# Reading an antibody interface on a bacterial MmcQ/YjbR protein

A phenylalanine sits in a surface loop of our target, a bacterial MmcQ/YjbR family DNA-binding protein, and an antibody Fv leans a tryptophan against it. On one side of that aromatic contact lies an arginine; on the other, a patch of lysines. Here are the two partners, numbered sequentially along each chain shown.

Target: MTTHDDVRRICSRLPGAVEGVDRFGFSVEVKGKFKGFLWTWAERIDPKKARVVNDSVLAIIVPGLAAKDAINQSDPDKYIIDPHYNGFPAVLVRLDAVDPEELEDLIVEAWRCKAPPALVKQYDTSTQ

Starting design: VH: EVQLVESGGGLVQPGGSLRLSCAASGFTIIDYNIHWVRQAPGKGLEWVAGIYLDLGETYYADSVKGRFTISADTSKNTAYLQMNSLRAEDTAVYYCARPLGGTQRALKYWGQGTLVTVSS VL: DIQMTQSPSSLSASVGDRVTITCRASQDIDNDLAWYQQKPGKAPKLLISWADDLESGVPSRFSGSGSGTDFTLTISSLQPEDFATYYCQQFDEMPLTFGQGTKVEIK

Predicted complex (target, then binder):
Amino acid sequence: MTTHDDVRRICSRLPGAVEGVDRFGFSVEVKGKFKGFLWTWAERIDPKKARVVNDSVLAIIVPGLAAKDAINQSDPDKYIIDPHYNGFPAVLVRLDAVDPEELEDLIVEAWRCKAPPALVKQYDTSTQ
Amino acid sequence: EVQLVESGGGLVQPGGSLRLSCAASGFTIIDYNIHWVRQAPGKGLEWVAGIYLDLGETYYADSVKGRFTISADTSKNTAYLQMNSLRAEDTAVYYCARPLGGTQRALKYWGQGTLVTVSS
Amino acid sequence: DIQMTQSPSSLSASVGDRVTITCRASQDIDNDLAWYQQKPGKAPKLLISWADDLESGVPSRFSGSGSGTDFTLTISSLQPEDFATYYCQQFDEMPLTFGQGTKVEIK
Repeated sequence: MTTHDDVRRICSRLPGAVEGVDRFGFSVEVKGKFKGFLWTWAERIDPKKARVVNDSVLAIIVPGLAAKDAINQSDPDKYIIDPHYNGFPAVLVRLDAVDPEELEDLIVEAWRCKAPPALVKQYDTSTQ
Repeated sequence: EVQLVESGGGLVQPGGSLRLSCAASGFTIIDYNIHWVRQAPGKGLEWVAGIYLDLGETYYADSVKGRFTISADTSKNTAYLQMNSLRAEDTAVYYCARPLGGTQRALKYWGQGTLVTVSS
Repeated sequence: DIQMTQSPSSLSASVGDRVTITCRASQDIDNDLAWYQQKPGKAPKLLISWADDLESGVPSRFSGSGSGTDFTLTISSLQPEDFATYYCQQFDEMPLTFGQGTKVEIK
């Protein structure tokens, strides 16, 4: 089982990563804009009301829709399908089902998708 | 099957009003954003207005701001475009459109369009 | 507002030709770009989202590339059904804006 503190620990090592204020999530600054690469999933519980944040599920950016499909198909117990996310390059991962190494890999790749190339090179050099 | 059907187009005089409807089927509009896009005869595409029902947000092109109002009735699964103070340059085919999912704005599903003609 | 400029405005090509259409954004839009095809009397059809993600059911001869401000739609081998007008559209911020269109005509 993984937690928001595990996510914070992983992101603390990613150059330029910044935690969100009102809703748990992380972004990186690119040319004066903040680009989110993970956040908590908002769930439709009542079809007539606004979505409600589910802190047990994390939306995480992936490199593209093909990668999304591959990851979602790999383990339906770990990954939630929400039609609201159709056509959007992110997976919805259950924190209680994903192992810590898989979560770290997902987060680092999400950050790579959004971070400036110079920061990615800096990270790759420092981690070899 | 996802479908969007526009209605309410027609001939109207300058300064008049018209209300367009976009009836949705095969999905519940609260989970998506709905947009109106128009195309004047022989011209390109122009985005007009958008509504994000989940967020309660509406957006308008500068060319229609203050004259047009986008709204929706979730019980009827229908979006509307109220067009007031119509001008000759508002003459166009009006499409309603929806993205594939509610978190993006690339427009996957389009209606057939409804023609609005503003002429004396 | 983000202005989208397509080039060329029109082109003539033969079946089998490789066709390239460009789109330039007035500011960095990351990869928040879509391409549409429109035939006379029809609604636009979404071909590509996120700059390079091909929509389901769209032939593989269509491809997109680019990020930031410069984007390209490529048709690798033009077919008779590809003669149409093509539009780019940014969805990075409101208002949504389209390019002026590129008409692809038979030579």

The phenylalanine is target Phe88, and the tryptophan is light-chain Trp50. Heavy-chain Asp31 and Asp54 face target Arg44, CDR-H3 runs along target His84 to Phe88, and light-chain acids face target Lys31, Lys33 and Lys114. Structures and binding effects alike are computed here, and either could be mistaken.

## Arg44, the lysines and the His84 to Phe88 stretch

The first mutant combines heavy-chain Asp54Gly with light-chain Asp92Pro and Glu93Arg. Asp54, in CDR-H2, forms a salt bridge with target Arg44; Asp92, in CDR-L3, does the same with target Lys33, and neighboring Glu93 only grazes that lysine. The combination is predicted to be strongly deleterious, so the starting design remains the running best. The model no longer places the antibody reliably, so there are no new contacts to read. A likely factor is charge: two acids facing basic residues are gone, and an arginine now sits near a lysine. The three effects can't be separated.

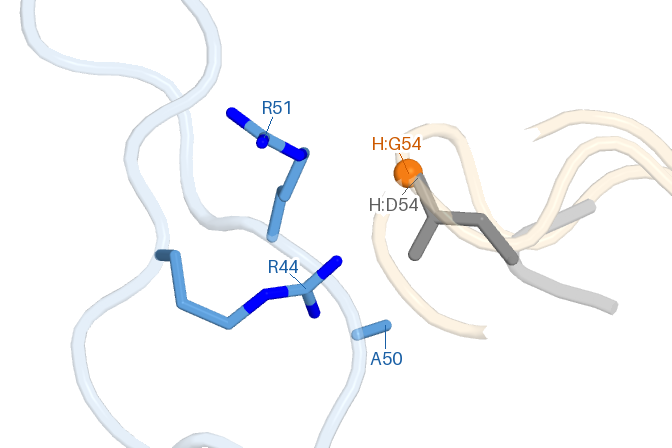
Close-up of heavy-chain Asp54Gly, with the old side chain gray, the new one orange, and target residues Arg44, Ala50 and Arg51 blue. Here and below, any dashes link polar atoms that lie close in one sampled model; the text follows the consensus of the predictions, so the two can differ.

Next come heavy-chain Ile30Asn, Gly101Asp and Thr103Pro, with light-chain Asp53Arg. Ile30 lies against target Arg44 and hydrogen-bonds to it through its backbone. Gly101 and Thr103 pair backbone to backbone with target Asn86 and His84, and Thr103 also touches Tyr85 and Phe88. Asp53 rests on target Leu65. This mutant ranks far worse and is set aside, again without a dependable pose. Proline can't donate a backbone hydrogen bond, which may hurt at 103, but four substitutions share the blame.

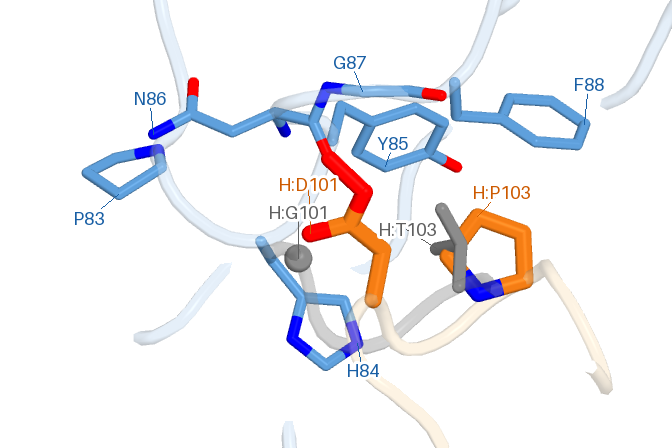
Close-up of heavy-chain Thr103Pro and Gly101Asp, with target residues Pro83, His84, Tyr85, Asn86, Gly87 and Phe88.

The third mutant carries heavy-chain Leu100Gly, Gly101Ala and Thr103Pro, plus light-chain Asp30Glu. Leu100 covers target Asn86 and Gly87, Gly101 and Thr103 make the backbone pairings just described, and Asp30 forms a salt bridge with target Lys114. Predicted binding is far weaker, and the running best stands. No trustworthy pose emerges. Leu100Gly removes a whole side chain from the contact, a plausible contributor, though nothing here isolates it.

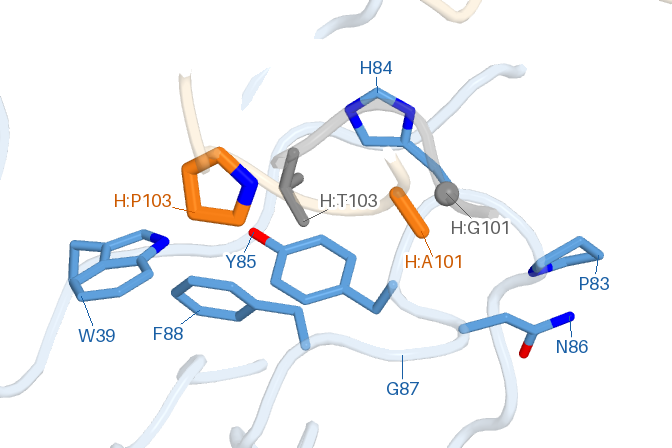
Close-up of heavy-chain Thr103Pro and Gly101Ala, with target residues Trp39, Pro83, His84, Tyr85, Asn86, Gly87 and Phe88.

## CDR-H3 over His84 and Phe88

Now a single substitution, heavy-chain Thr103Leu. Threonine at this position touches target His84, Tyr85 and Phe88 while its backbone pairs with His84. What should a larger, greasier side chain do? It is predicted to be beneficial, and Leu103 enters the running best. It meets the same three residues, although the backbone pairing is no longer seen. The likely gain is more nonpolar surface against the aromatic rings.

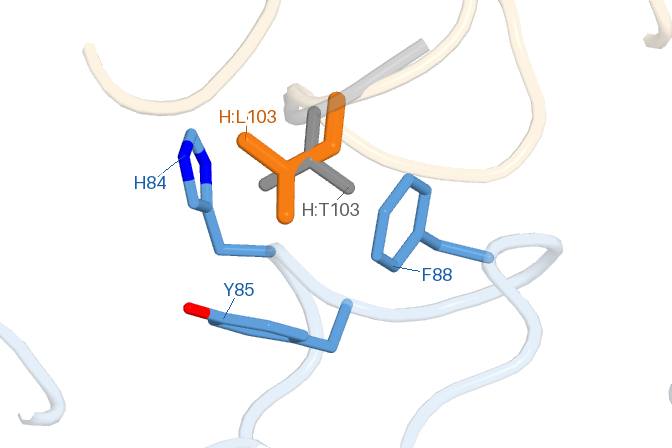
Close-up of heavy-chain Thr103Leu, with target residues His84, Tyr85 and Phe88.

Building on that, the next mutant has heavy-chain Tyr32Arg and Leu100Glu, and light-chain Ile29Val. Tyr32 just brushes target Pro83, Leu100 covers Asn86 and Gly87, and Ile29 has no steady target contact. The trio ranks better and is carried forward. Arg32 now grazes His84 as well as Pro83, Glu100 covers the same two residues as leucine did, and light-chain Asp53 additionally reaches target Gly64. These contacts don't explain the gain, and credit can't yet be divided.

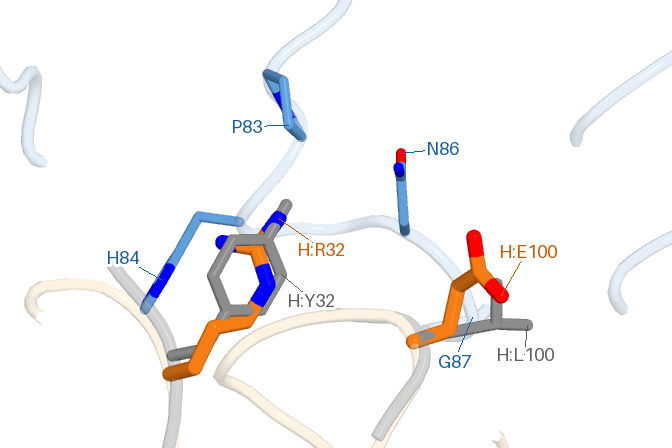
Close-up of heavy-chain Leu100Glu and Tyr32Arg, with target residues Pro83, His84, Asn86 and Gly87.

## CDR-L1 on the lysine strand

Light-chain Asp28Tyr is next. In the running best, Asp28 sits loosely near target Lys31, Lys33 and Lys35, without a firm salt bridge. Swapping an acid for an aromatic beside lysines could go either way. Predicted binding is stronger, and Tyr28 is kept. It lies on target Val30 and Lys31, and its backbone hydrogen-bonds to Lys33. Nearby, Asp92 gains a salt bridge with Lys35 and Glu93 one with Lys33. Tyrosine's broader surface probably helps, alongside those neighboring acids.

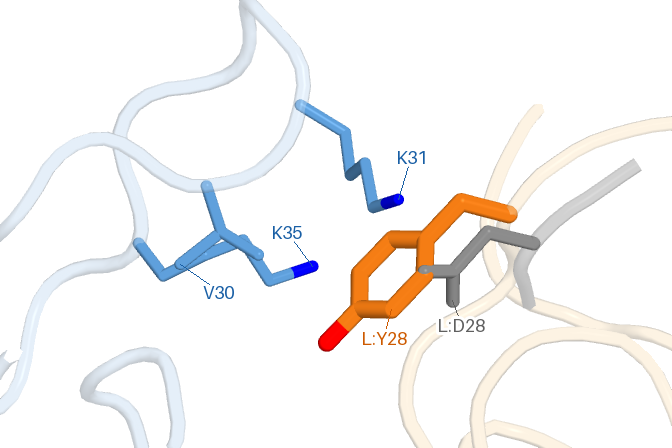
Close-up of light-chain Asp28Tyr, with target residues Val30, Lys31 and Lys35.

The following mutant joins light-chain Tyr28Asp, Asp30Ser and Phe91Asn. Tyr28 has the contacts just described; Asp30 now lies on target Lys35 and bridges both Lys35 and Lys114; Phe91 has no steady contact. The result ranks far worse, so all three are dropped. Asp28 and Ser30 merely graze the lysines. Heavy-chain Leu103 regains its backbone pairing with His84, but heavy-chain Asp31 loses its packing against Arg44, and light-chain Asp53 its hydrogen bond to the Leu65 backbone. Losing the charge at 30 is a reasonable suspect.

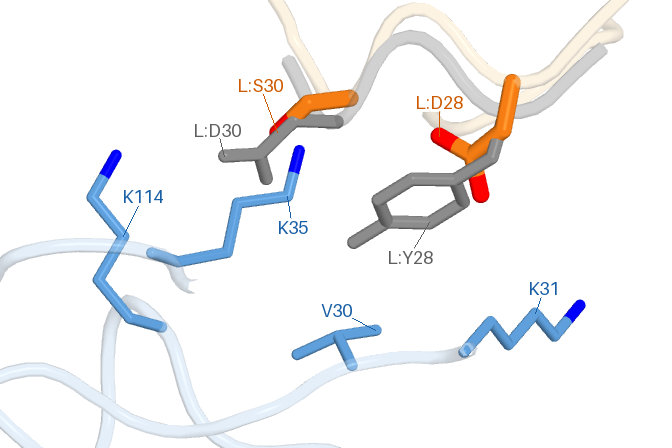
Close-up of light-chain Tyr28Asp and Asp30Ser, with target residues Val30, Lys31, Lys35 and Lys114.

That suspicion can be examined with light-chain Asp30Ser alone, which replaces the acid bridging Lys35 and Lys114. By itself it is predicted to be deleterious, though less severely than the trio, and Asp30 stays. Serine only skims Lys35. A small, neutral side chain likely can't replace the charge.

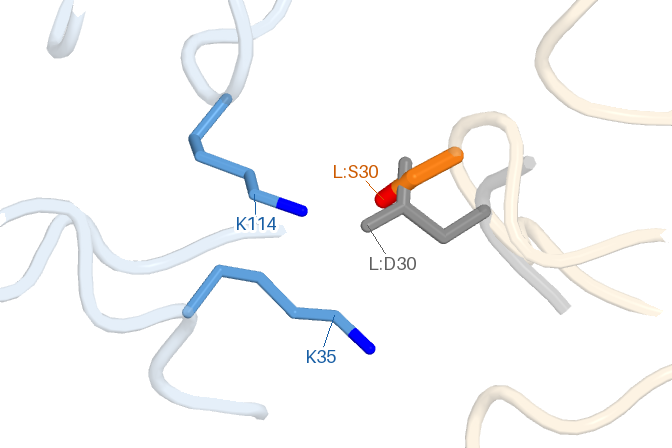
Close-up of light-chain Asp30Ser, with target residues Lys35 and Lys114.

What if size is kept but charge is not? Light-chain Asp30Gln replaces the same two-lysine bridge with a longer, polar, uncharged side chain. This mutant also ranks worse and is not adopted. Gln30 still rests on Lys35, but both salt bridges vanish, as does Tyr28's backbone hydrogen bond to Lys33. Contact without charge seems not to be enough.

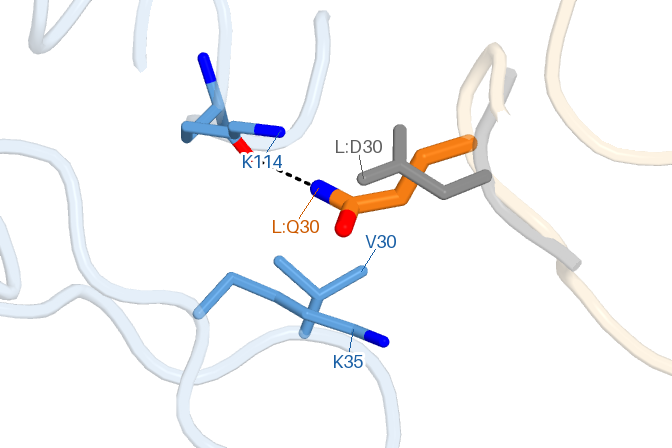
Close-up of light-chain Asp30Gln, with target residues Val30, Lys35 and Lys114.

Another mutant spans both chains: heavy-chain Asp54Asn and Leu103Gly, light-chain Asp30Glu and Asp53Gln. Asp54 bridges Arg44, Leu103 covers His84, Tyr85 and Phe88, Asp30 bridges its two lysines, and Asp53 touches Leu65 and hydrogen-bonds to its backbone. Predicted binding is much weaker, and the running best is unchanged. The pose is unreliable. Losing the charge at 54 and the leucine side chain at 103 may both matter; Asp30Glu keeps its charge, so its own effect stays unknown.

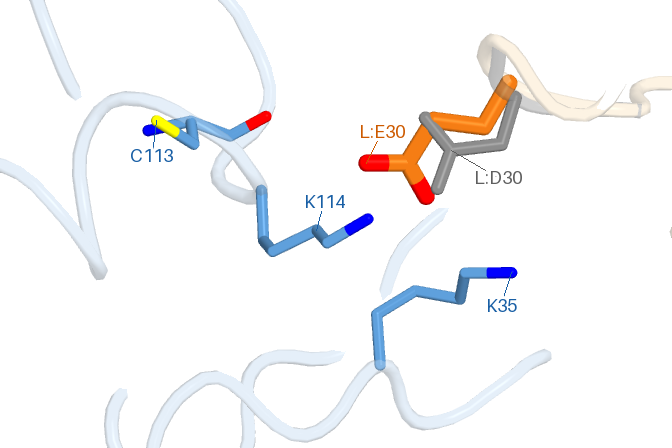
Close-up of light-chain Asp30Glu, laid onto the earlier design's pose, with target residues Lys35, Cys113 and Lys114.

## CDR-H2 and the Leu65 side

Heavy-chain Glu57Ser changes a CDR-H2 residue with no steady target contact. It is predicted to be neutral, and the running best keeps Glu57. Serine makes no steady contact either, which fits the flat result.

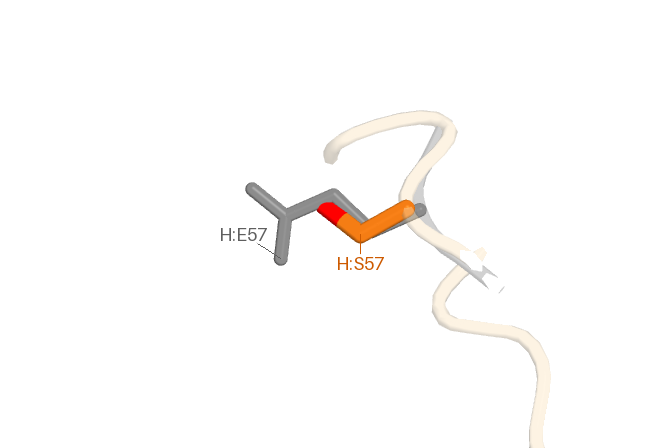
Close-up of heavy-chain Glu57Ser, with no target residue close enough to be drawn.

Light-chain Asp53Asn touches a residue that does make contact: Asp53 lies on target Leu65, and its side chain hydrogen-bonds to that residue's backbone. The substitution is nonetheless predicted to be neutral, and Asp53 remains. Asn53 keeps the packing but not the hydrogen bond. Neither that bond nor the negative charge appears to count for much here.

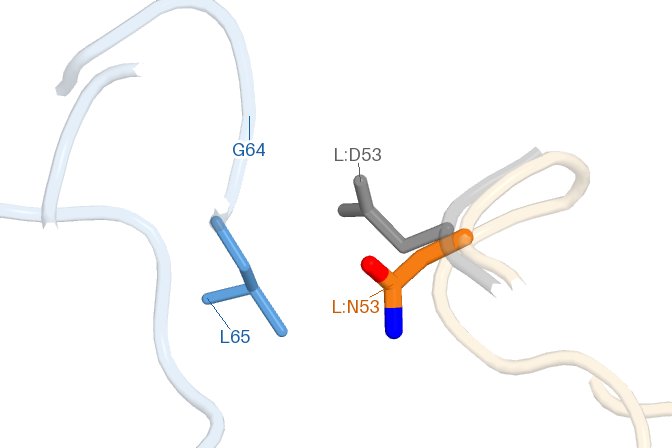
Close-up of light-chain Asp53Asn, with target residues Gly64 and Leu65.

## CDR-H3 and CDR-H1 revisited

Heavy-chain Leu103Pro now tests proline on its own, where leucine covers His84, Tyr85 and Phe88. It is predicted to be strongly deleterious, and Leu103 stays. The pose can't be trusted, so no replacement contacts are available. Proline's smaller, rigid ring probably suits this spot poorly.

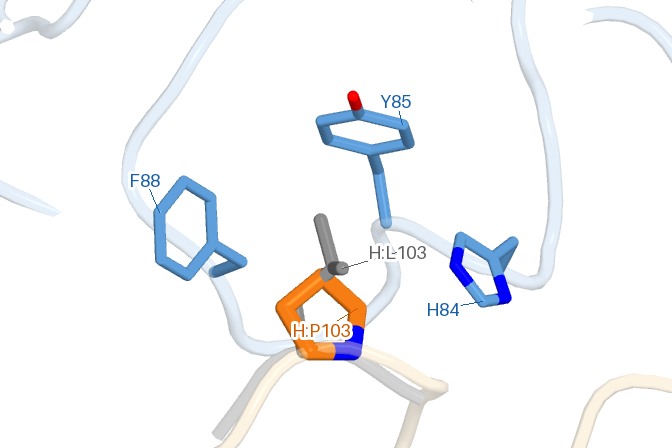
Close-up of heavy-chain Leu103Pro, with target residues His84, Tyr85 and Phe88.

Four substitutions then arrive together: heavy-chain Asp31His, Arg32Tyr and Arg105Gly, with light-chain Tyr28Asp. Asp31 bridges target Arg44 and Arg51 and hydrogen-bonds to His84 through its backbone; Arg32 grazes Pro83 and His84; Arg105 has no steady contact; Tyr28 lies on Val30 and Lys31. Two of these restore starting residues. The mutant ranks better and becomes the running best. His31 packs against Arg44 and hydrogen-bonds to it, Asp28 bridges Lys35, and Leu103 recovers its backbone pairing with His84. Heavy-chain Gln104, however, loses its contacts with Gly87, and Asp92 its bridge to Lys35. With gains and losses mixed, the contacts don't show which substitution helps.

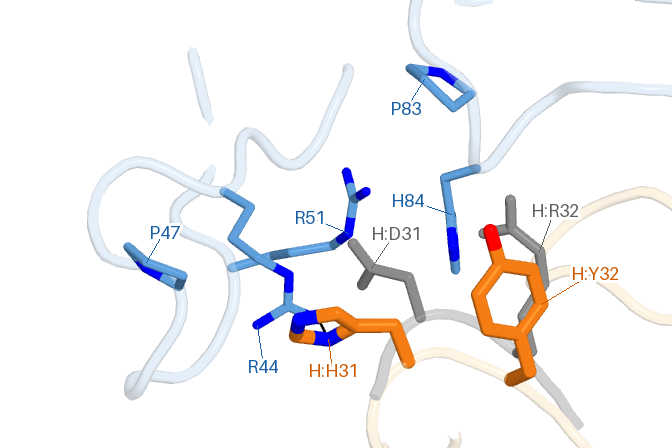
Close-up of heavy-chain Asp31His and Arg32Tyr, with target residues Arg44, Pro47, Arg51, Pro83 and His84.

On that background, consider heavy-chain Asp54Ile and Gly102Ser with light-chain Asp28Met and Ser49Gln. Asp54 bridges Arg44, Gly102 pairs with the His84 backbone, Asp28 bridges Lys35, and framework Ser49 grazes Leu65. Predicted binding falls sharply, and none is retained. There is no reliable pose. Two acids facing basic residues become nonpolar, a likely but unisolated cause.

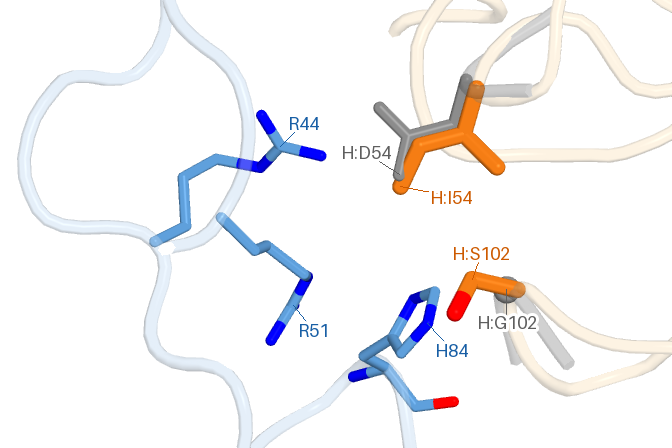
Close-up of heavy-chain Asp54Ile and Gly102Ser, laid onto the earlier design's pose, with target residues Arg44, Arg51 and His84.

Finally, heavy-chain Glu100Leu undoes one earlier substitution, at the position covering Asn86 and Gly87. It ranks worse, so Glu100 stays. Leucine covers the same residues, and the contacts don't reveal why glutamate is favored.

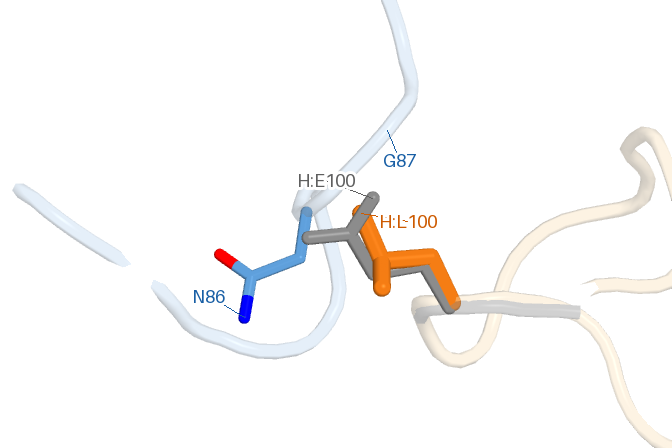
Close-up of heavy-chain Glu100Leu, with target residues Asn86 and Gly87.

The overall best is therefore the mutant that brought in His31, and it ranks far better than the starting design. Relative to that start, it carries heavy-chain Asp31His, Leu100Glu, Thr103Leu and Arg105Gly, and light-chain Ile29Val.

Final design: VH: EVQLVESGGGLVQPGGSLRLSCAASGFTIIHYNIHWVRQAPGKGLEWVAGIYLDLGETYYADSVKGRFTISADTSKNTAYLQMNSLRAEDTAVYYCARPEGGLQGALKYWGQGTLVTVSS VL: DIQMTQSPSSLSASVGDRVTITCRASQDVDNDLAWYQQKPGKAPKLLISWADDLESGVPSRFSGSGSGTDFTLTISSLQPEDFATYYCQQFDEMPLTFGQGTKVEIK

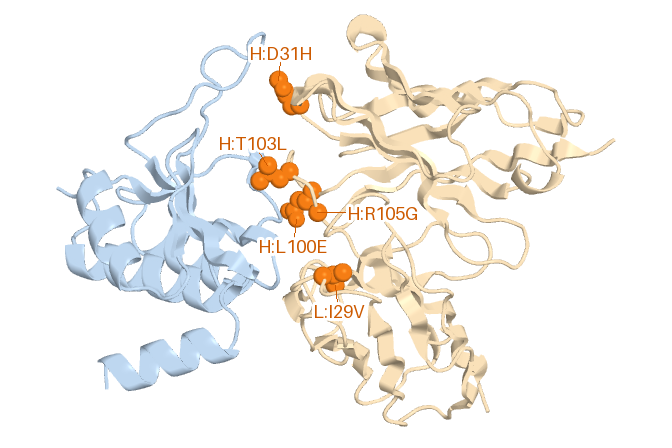
The whole final complex, with the target pale blue, the binder pale orange, and side chains that differ from the start shown as orange spheres.

## What this target wants from a binder

The predictions favor a nonpolar, leucine-sized side chain at heavy-chain 103, over target His84, Tyr85 and Phe88. Leucine beats threonine there, and proline fails even alone. At heavy-chain 100, glutamate is favored over leucine, for reasons the contacts leave open.

Against target Lys35 and Lys114, they favor an acid at light-chain 30: serine and glutamine each cost predicted binding alone, while glutamate was never tested alone. Light-chain 28 is less settled, since tyrosine and aspartate each appear in improved designs.

Keeping heavy-chain Asp54 opposite Arg44 looks prudent, as does keeping Gly101 and Gly102 beside Asn86 and His84. Every change at those positions came in a failing group, so the evidence is suggestive only. His31 works beside Arg44, but its own share is unknown. Light-chain 53 tolerates asparagine, and heavy-chain 57 tolerates serine.

What to avoid, then, is proline at heavy-chain 103 and the loss of negative charge at light-chain 30. Light-chain Trp50, resting on Phe88 throughout, was never changed, so its importance remains a reasonable guess.